The target is a DUF2249 domain-containing protein from a Flavobacteriales bacterium.

Target sequence (residues cited without a prefix): MALAFKRVDIRGLSSKLATEKLVSSLNNRKKDEPLWLIDDKEPLDCYAYLIQENYLFETFIMSSREYRVFVGWSYN

Starting antibody Fv (heavy chain H:, light chain L:, each numbered sequentially): VH: QVQLVQSGAEVKKPGSSVKVSCKASGGNFRNYGISWVRQAPGQGLEWMGGILIILDKTNYAQKFQGRVTITADESTSTAYMELSSLRSEDTAVYYCARHLSKILFLPFWGQGTLVTVSS VL: DIVMTQSPDSLAVSLGERATINCKSSQSLLDSFLDLIMLAWYQQKPGQPPKLLIYWASIRKSGVPDRFSGSGSGTDFTLTISSLQAEDVAVYYCQQALTTPLTFGQGTKVEIK

Here is the predicted structure of the unmutated complex.
Amino acid sequence: MALAFKRVDIRGLSSKLATEKLVSSLNNRKKDEPLWLIDDKEPLDCYAYLIQENYLFETFIMSSREYRVFVGWSYN
Amino acid sequence: QVQLVQSGAEVKKPGSSVKVSCKASGGNFRNYGISWVRQAPGQGLEWMGGILIILDKTNYAQKFQGRVTITADESTSTAYMELSSLRSEDTAVYYCARHLSKILFLPFWGQGTLVTVSS
Amino acid sequence: DIVMTQSPDSLAVSLGERATINCKSSQSLLDSFLDLIMLAWYQQKPGQPPKLLIYWASIRKSGVPDRFSGSGSGTDFTLTISSLQAEDVAVYYCQQALTTPLTFGQGTKVEIK
């Protein structure tokens, strides 16, 4: 059974709206569903939330205008 | 820095079992997946199976289904691969490798464990 | 299972010259959900585990020299070493990461001519 991803696109959003979309998506994702965050810049405010809430995340820079962030689960 | 340290080499008789350990350091162990890949002498790489630790979800290559068991112990940050009913064809170096969930690229590998099966 | 086929099986290249390794998959490696190409390249030297060089077909892993590049799409992929160095003598493997079981090409041995 393949693991499904939740894809969250925050391109073009303000830092506030991007973070709100991330938080909402984390709160309503399925148990088996890691999150793949997509932005056209490095989403620094999203990182602040992820660090604060003790999530594993890793960023993959595909180009200067394509950032993809894997977000796992919190250990809180 | 992520490190994967495997148990030492083993010599086994046909029909027996082997259990190889893979101790992880430098990361959030249970947020990762651990895969097992073997390499027979002079041959290529063969994926055996893996575990998504936080989900307690295993997946095995069909070739090894029924003979391989992959487990993890979160308290010691150690994954295990047990292969039963050993044959001479099972002589290989066995690697553990870490990946991020369904993202099945393998950026971190253990040093390998040689298992020799001979009578 | 996705079959990965490399060519050539072995390759001899003079120091400072270009080495080119091809890899073909039995089906497209595009993950349409992620819009990413699920192809990696590994380098393996004798007595060592494989080392990830390239993921998503064309992205170098941190610390990998610029002389290594990956290209291709669909089912046809290429690893290029633009100026072969002595330390590049190794076996190179492509690997699909689209679905389980993970599968590797048979390997390409690169030697100094």

All structures and effects on binding described here come from computation, and none has been measured.

The first mutant carries L:L34Y in CDR-L1, where leucine rests against W36 and hydrogen-bonds to R68 through its backbone. Against the starting design, which serves as the reference, it is predicted to be strongly deleterious. No reliable pose emerges; the larger ring may not fit here.

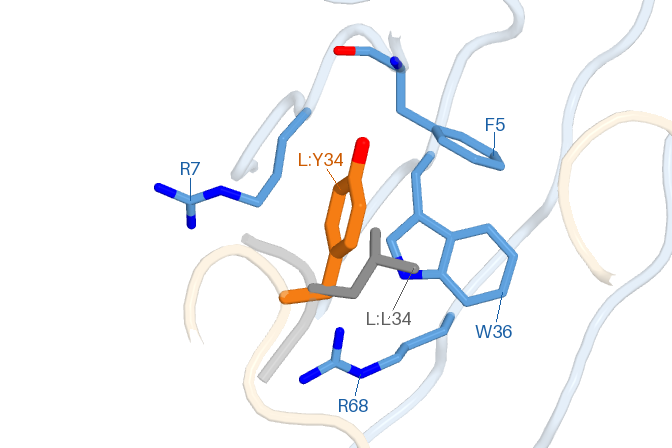
L:L34Y overlaid on the reference pose near F5, R7, W36 and R68, with the old side chain gray, the new one orange and target residues blue. These views use one predicted model apiece and draw its polar contacts as dashes; a bond that most other predictions lack is treated as absent in the text.

The next mutant combines L:L34Y with H:L52F and H:K102G. H:L52 touches L3, while H:K102 contacts L3 and F5 and hydrogen-bonds to the L3 backbone. The set is expected to reduce affinity sharply. Its placement is uncertain, and the tyrosine alone could account for the loss.

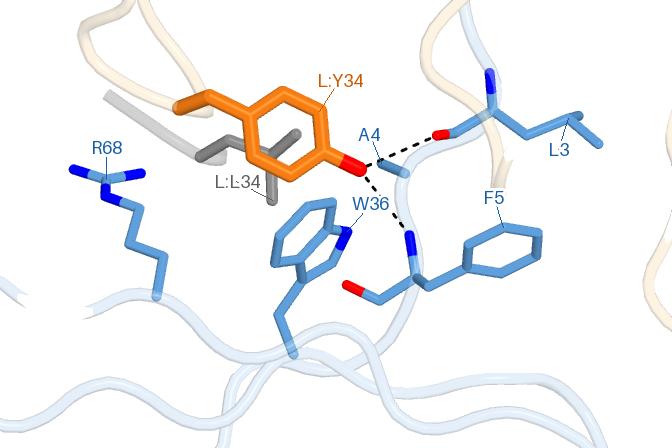
L:L34Y with L3, A4, F5, W36 and R68.

H:Y32P replaces a CDR-H1 tyrosine that lies against L56. The mutation is predicted to be highly damaging. The complex cannot be modelled confidently; proline removes the aromatic ring and may distort the loop.

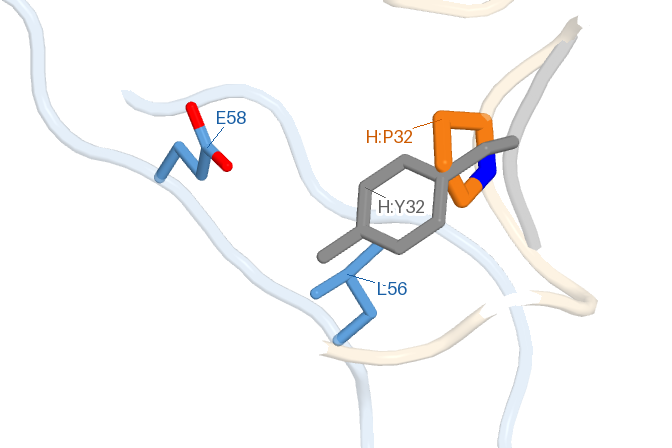
H:Y32P superposed on the reference pose beside L56 and E58.

In CDR-H3, H:L100N alters a leucine that contacts E58, F60 and F70. A large drop in affinity is expected. There is no dependable pose, but a polar amide is probably a poor partner for the phenylalanines.

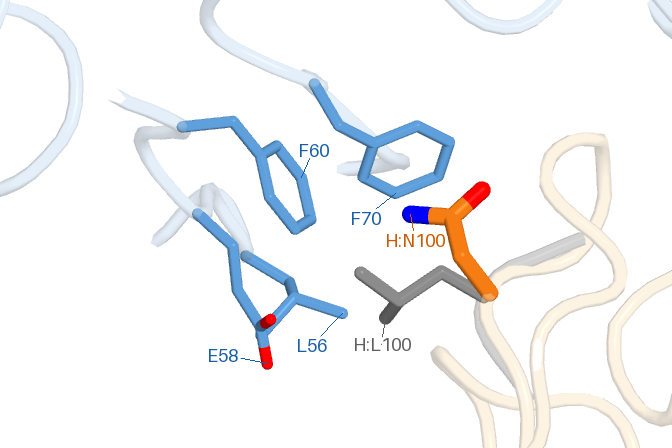
H:L100N overlaid on the reference pose, with L56, E58, F60 and F70.

H:Y32H puts histidine in place of the tyrosine against L56. This is predicted to be deleterious, though less so than proline. With the pose again unresolved, one possibility is that a smaller, more polar ring covers the leucine less well.

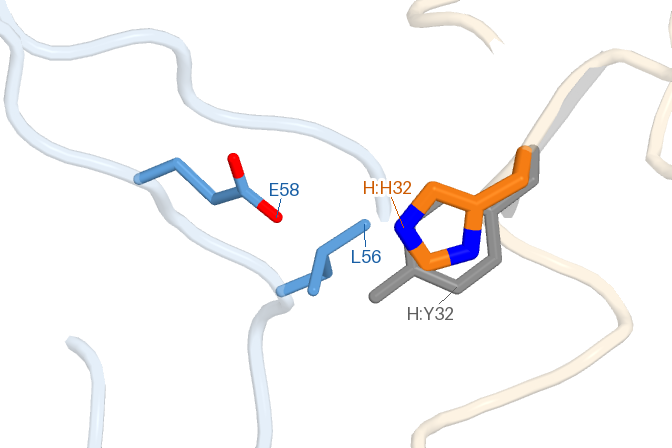
H:Y32H superposed on the reference pose near L56 and E58.

H:L55M changes a CDR-H2 leucine touching L3 and D32. The predicted effect is neutral, and the reference stands. Methionine keeps only D32, while H:K102 loses its hold on L3 and H:N28 its hydrogen bond to Y75, suggesting that these interactions are dispensable.

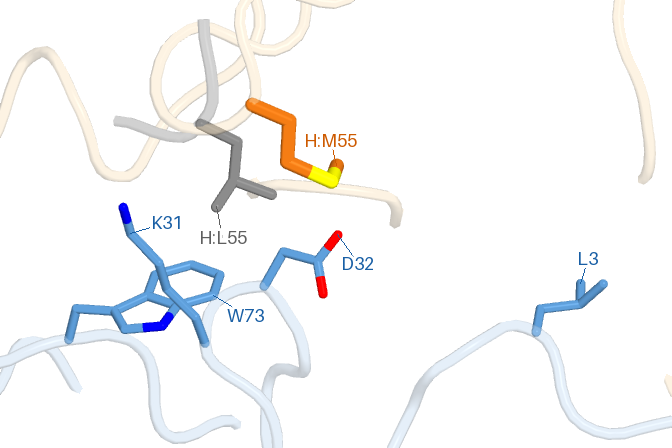
H:L55M among L3, K31, D32 and W73.

H:F29W, L:L34I and L:L36D come together. H:F29 only grazes Y75, whereas both leucines engage W36 and R68. The mutant is predicted to be severely damaging. No trustworthy pose results; a charge against W36 may be costly, but no mutation is isolated.

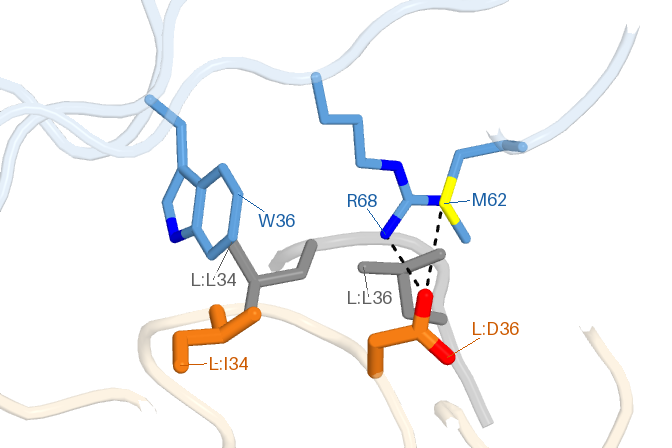
L:L36D and L:L34I with W36, M62 and R68.

L:L34P substitutes proline for the leucine that meets W36 and R68. Affinity is expected to fall steeply. The binding geometry is uncertain, and proline may restrict CDR-L1 unfavorably.

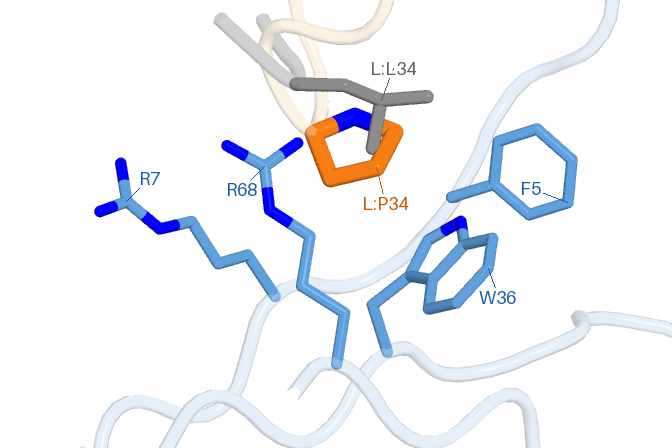
L:L34P near F5, R7, W36 and R68.

In CDR-L2, L:W56I replaces a tryptophan spanning W36, F60 and M62. It is predicted to be strongly deleterious. Although no convincing pose is found, isoleucine seems too small to cover this broad hydrophobic patch.

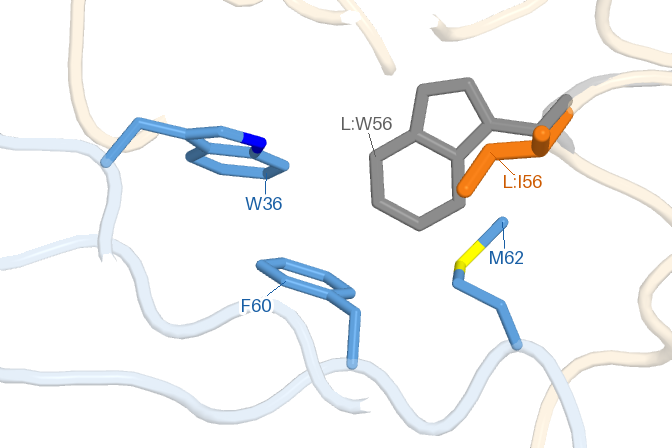
L:W56I overlaid on the reference pose, with W36, F60 and M62.

H:N28S, H:L52F and H:S101I alter all three heavy-chain loops. The original residues touch Y75, L3 and F70 respectively, and the H:N28 backbone also hydrogen-bonds to Y75. The combination is predicted to be beneficial and becomes the reference. H:S28 stays against Y75 without the hydrogen bond, H:F52 has no stable partner, and H:I101 meets W73. H:K102 trades its L3 backbone bond for one to D32 and gains P34, L:L34 gains F5, and H:K57 leaves M1. Added hydrophobic packing may explain the gain, but no single mutation can be credited.

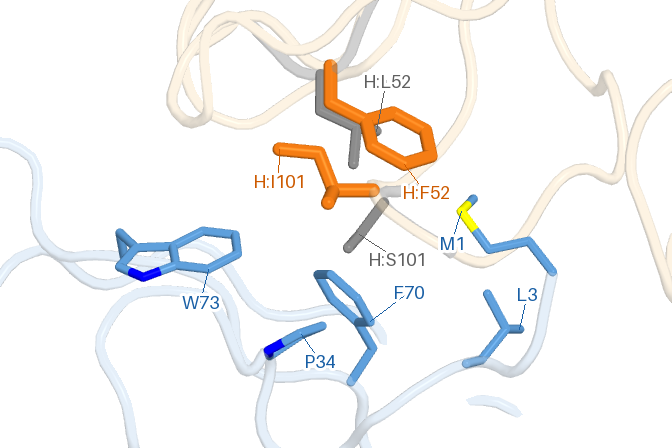
H:S101I and H:L52F with M1, L3, P34, F70 and W73.

L:F33D exchanges a CDR-L1 phenylalanine lying against F5 and R7 for aspartate. It is expected to enhance affinity and is carried into the reference. Aspartate only brushes L3, F5 and R7, while L:L36 picks up M62. A small acidic group may suit the surroundings of the basic R7 better than a ring does, although no salt bridge appears.

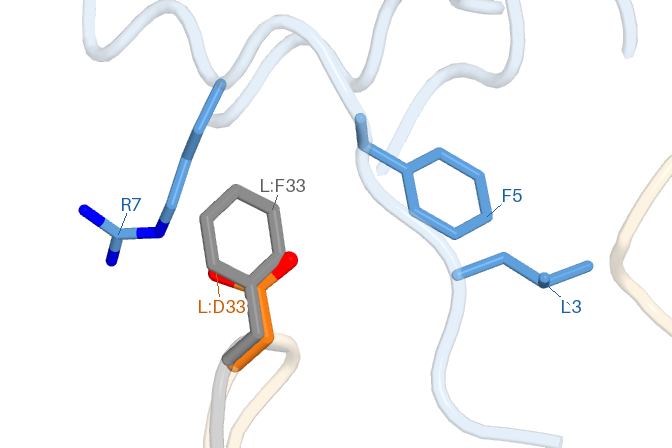
L:F33D beside L3, F5 and R7.

Another mutant joins H:K102I, L:S32Q and L:L34P. The lysine contacts L3, F5 and P34 and bonds to the A4 and D32 backbones; the serine has no persistent contact; the leucine meets F5, W36 and R68. Together the mutations are predicted to be very damaging. H:I102 touches L3, P34, F70 and W73 without hydrogen bonds, L:Q32 stays free, L:P34 keeps the leucine's contacts, and H:L100 loses F70. Proline is a suspect given its earlier result alone, though its contacts do not show why.

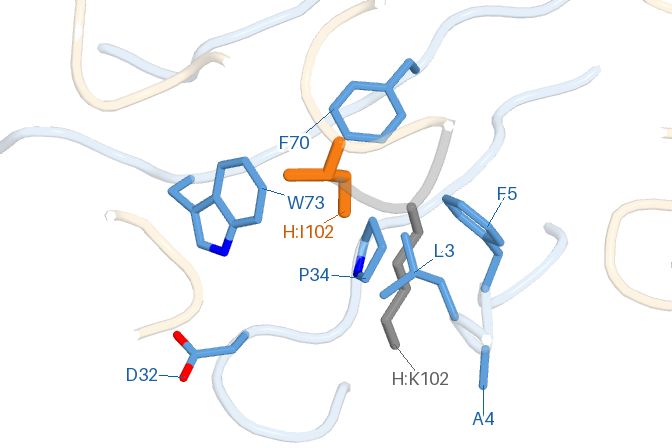
H:K102I with L3, A4, F5, D32, P34, F70 and W73.

H:I101T changes the CDR-H3 isoleucine resting on W73. Reduced affinity is expected. Threonine still reaches W73, while H:L100 gains E58 and L:L36 loses M62. The position probably prefers a larger, nonpolar side chain.

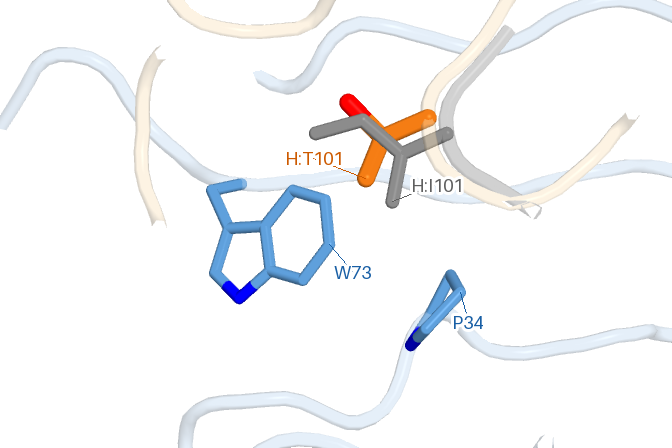
H:I101T next to P34 and W73.

L:D33W replaces the aspartate that skims L3, F5 and R7. The prediction is a strongly deleterious effect. Tryptophan does lie against F5, yet both aromatics tried here trail aspartate, suggesting that bulk or loss of the charge outweighs the contact.

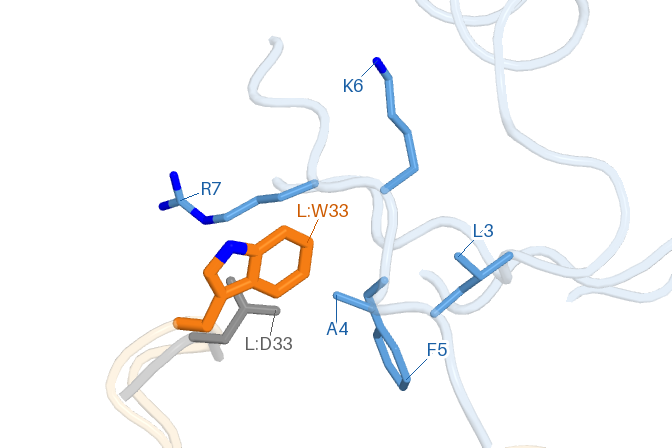
L:D33W alongside L3, A4, F5, K6 and R7.

H:K102G, now alone, removes the side chain that contacts L3, F5 and P34 and bonds to the A4 and D32 backbones. It is predicted to be advantageous, and this mutant becomes the reference. Glycine scarcely reaches L3 and F5; H:L100 gains E58 and L:L36 loses M62. The same shifts accompany H:I101T, so they do not explain the gain. Glycine may relax the loop or avoid the cost of partly burying a charge. Its earlier pairing with L:L34Y evidently says little about its own merit.

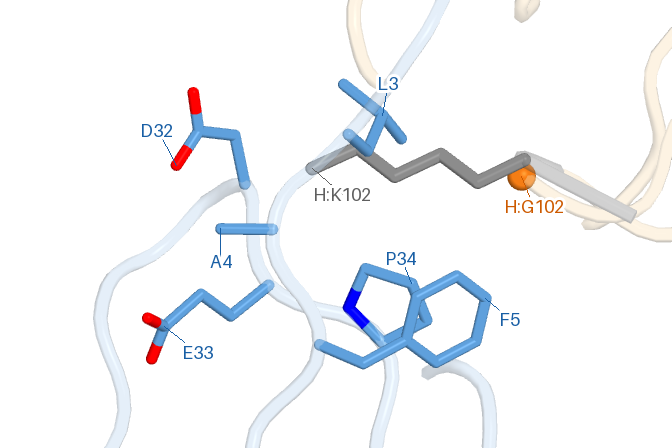
H:K102G with L3, A4, F5, D32, E33 and P34.

H:I51R alters a CDR-H2 residue with no lasting target contact. It is predicted to be tolerated, leaving the reference unchanged. Arginine likewise finds no partner, which probably explains the indifference, although H:N31 loses its packing against W73.

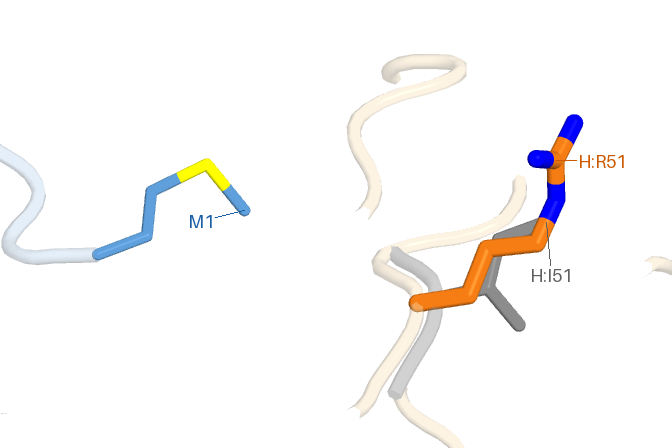
H:I51R shown with M1.

H:L100N, H:I101T and H:I103S make CDR-H3 more polar. In the reference, H:L100 contacts E58, F60 and F70, H:I101 contacts W73, and H:I103 sits among F5, W36 and F70. The mutant is expected to reduce affinity greatly. H:N100 and H:S103 merely graze F60 and L3 respectively, while H:T101 touches F70 and hydrogen-bonds to E58. This bond and new ones from CDR-L3 to M1 apparently cannot replace the lost hydrophobic packing.

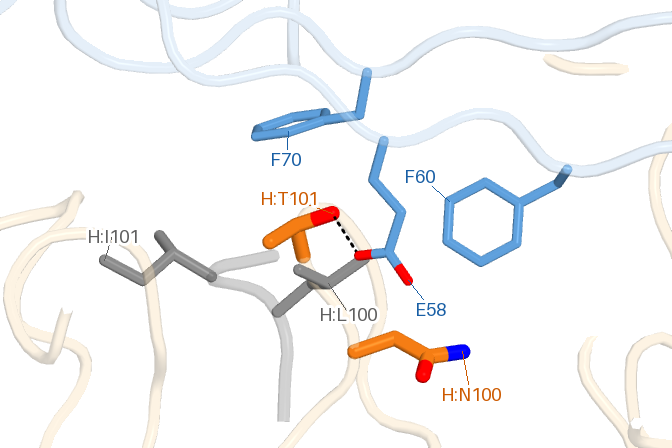
H:I101T and H:L100N near E58, F60 and F70, with the reference overlaid on the mutant's pose.

L:Y55I changes a framework tyrosine that leans on F60. The mutation is predicted to be neutral and is not retained. Isoleucine preserves the F60 contact, so a ring seems unnecessary; elsewhere H:N31 gains Y75 and L:L36 loses W36.

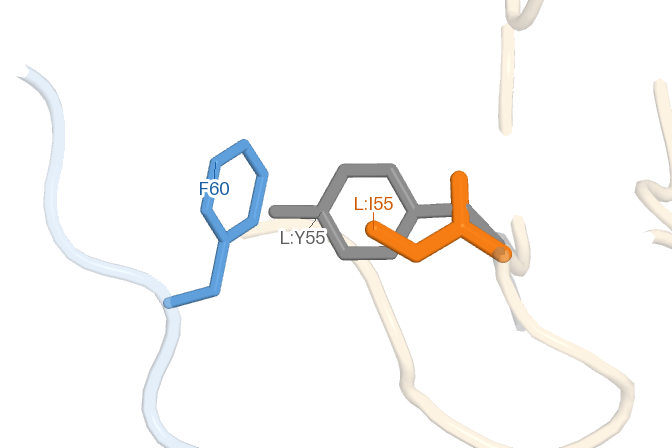
L:Y55I beside F60.

The best design carries H:N28S, H:L52F, H:S101I, H:K102G and L:F33D. Its interface is modelled confidently, and it is predicted to bind far better than the start.

Final sequence: VH: QVQLVQSGAEVKKPGSSVKVSCKASGGSFRNYGISWVRQAPGQGLEWMGGIFIILDKTNYAQKFQGRVTITADESTSTAYMELSSLRSEDTAVYYCARHLIGILFLPFWGQGTLVTVSS VL: DIVMTQSPDSLAVSLGERATINCKSSQSLLDSDLDLIMLAWYQQKPGQPPKLLIYWASIRKSGVPDRFSGSGSGTDFTLTISSLQAEDVAVYYCQQALTTPLTFGQGTKVEIK

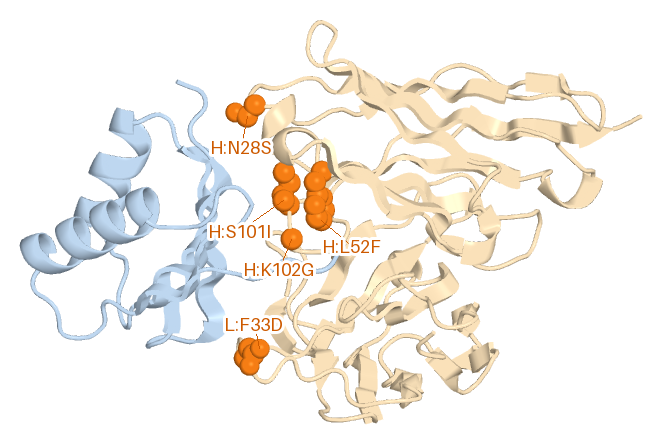
The whole final complex, with the target pale blue, the binder pale orange and side chains that differ from the start as orange spheres.

The predictions favor hydrophobic coverage of the target's strands, especially W36, F60, M62, F70 and W73. CDR-H3 supplies this through aliphatic H:L100, H:I101 and H:I103, and the light chain through the large ring of L:W56 and the leucines L:L34 and L:L36, which also meet R68. The evidence for H:I103 and L:L36 rests only on contacts and combined mutations. Against L56, H:Y32 is preferred to histidine or proline, while H:L55 and L:Y55 each accept another hydrophobic residue.

Beside the target's N-terminal stretch from L3 to R7, small residues are favored even at the expense of contacts: aspartate at L:33 and glycine at H:102. The changes to avoid are aromatics at L:33, tyrosine or proline at L:34, shrinking L:W56, and polar replacements for the hydrophobic residues of CDR-H3.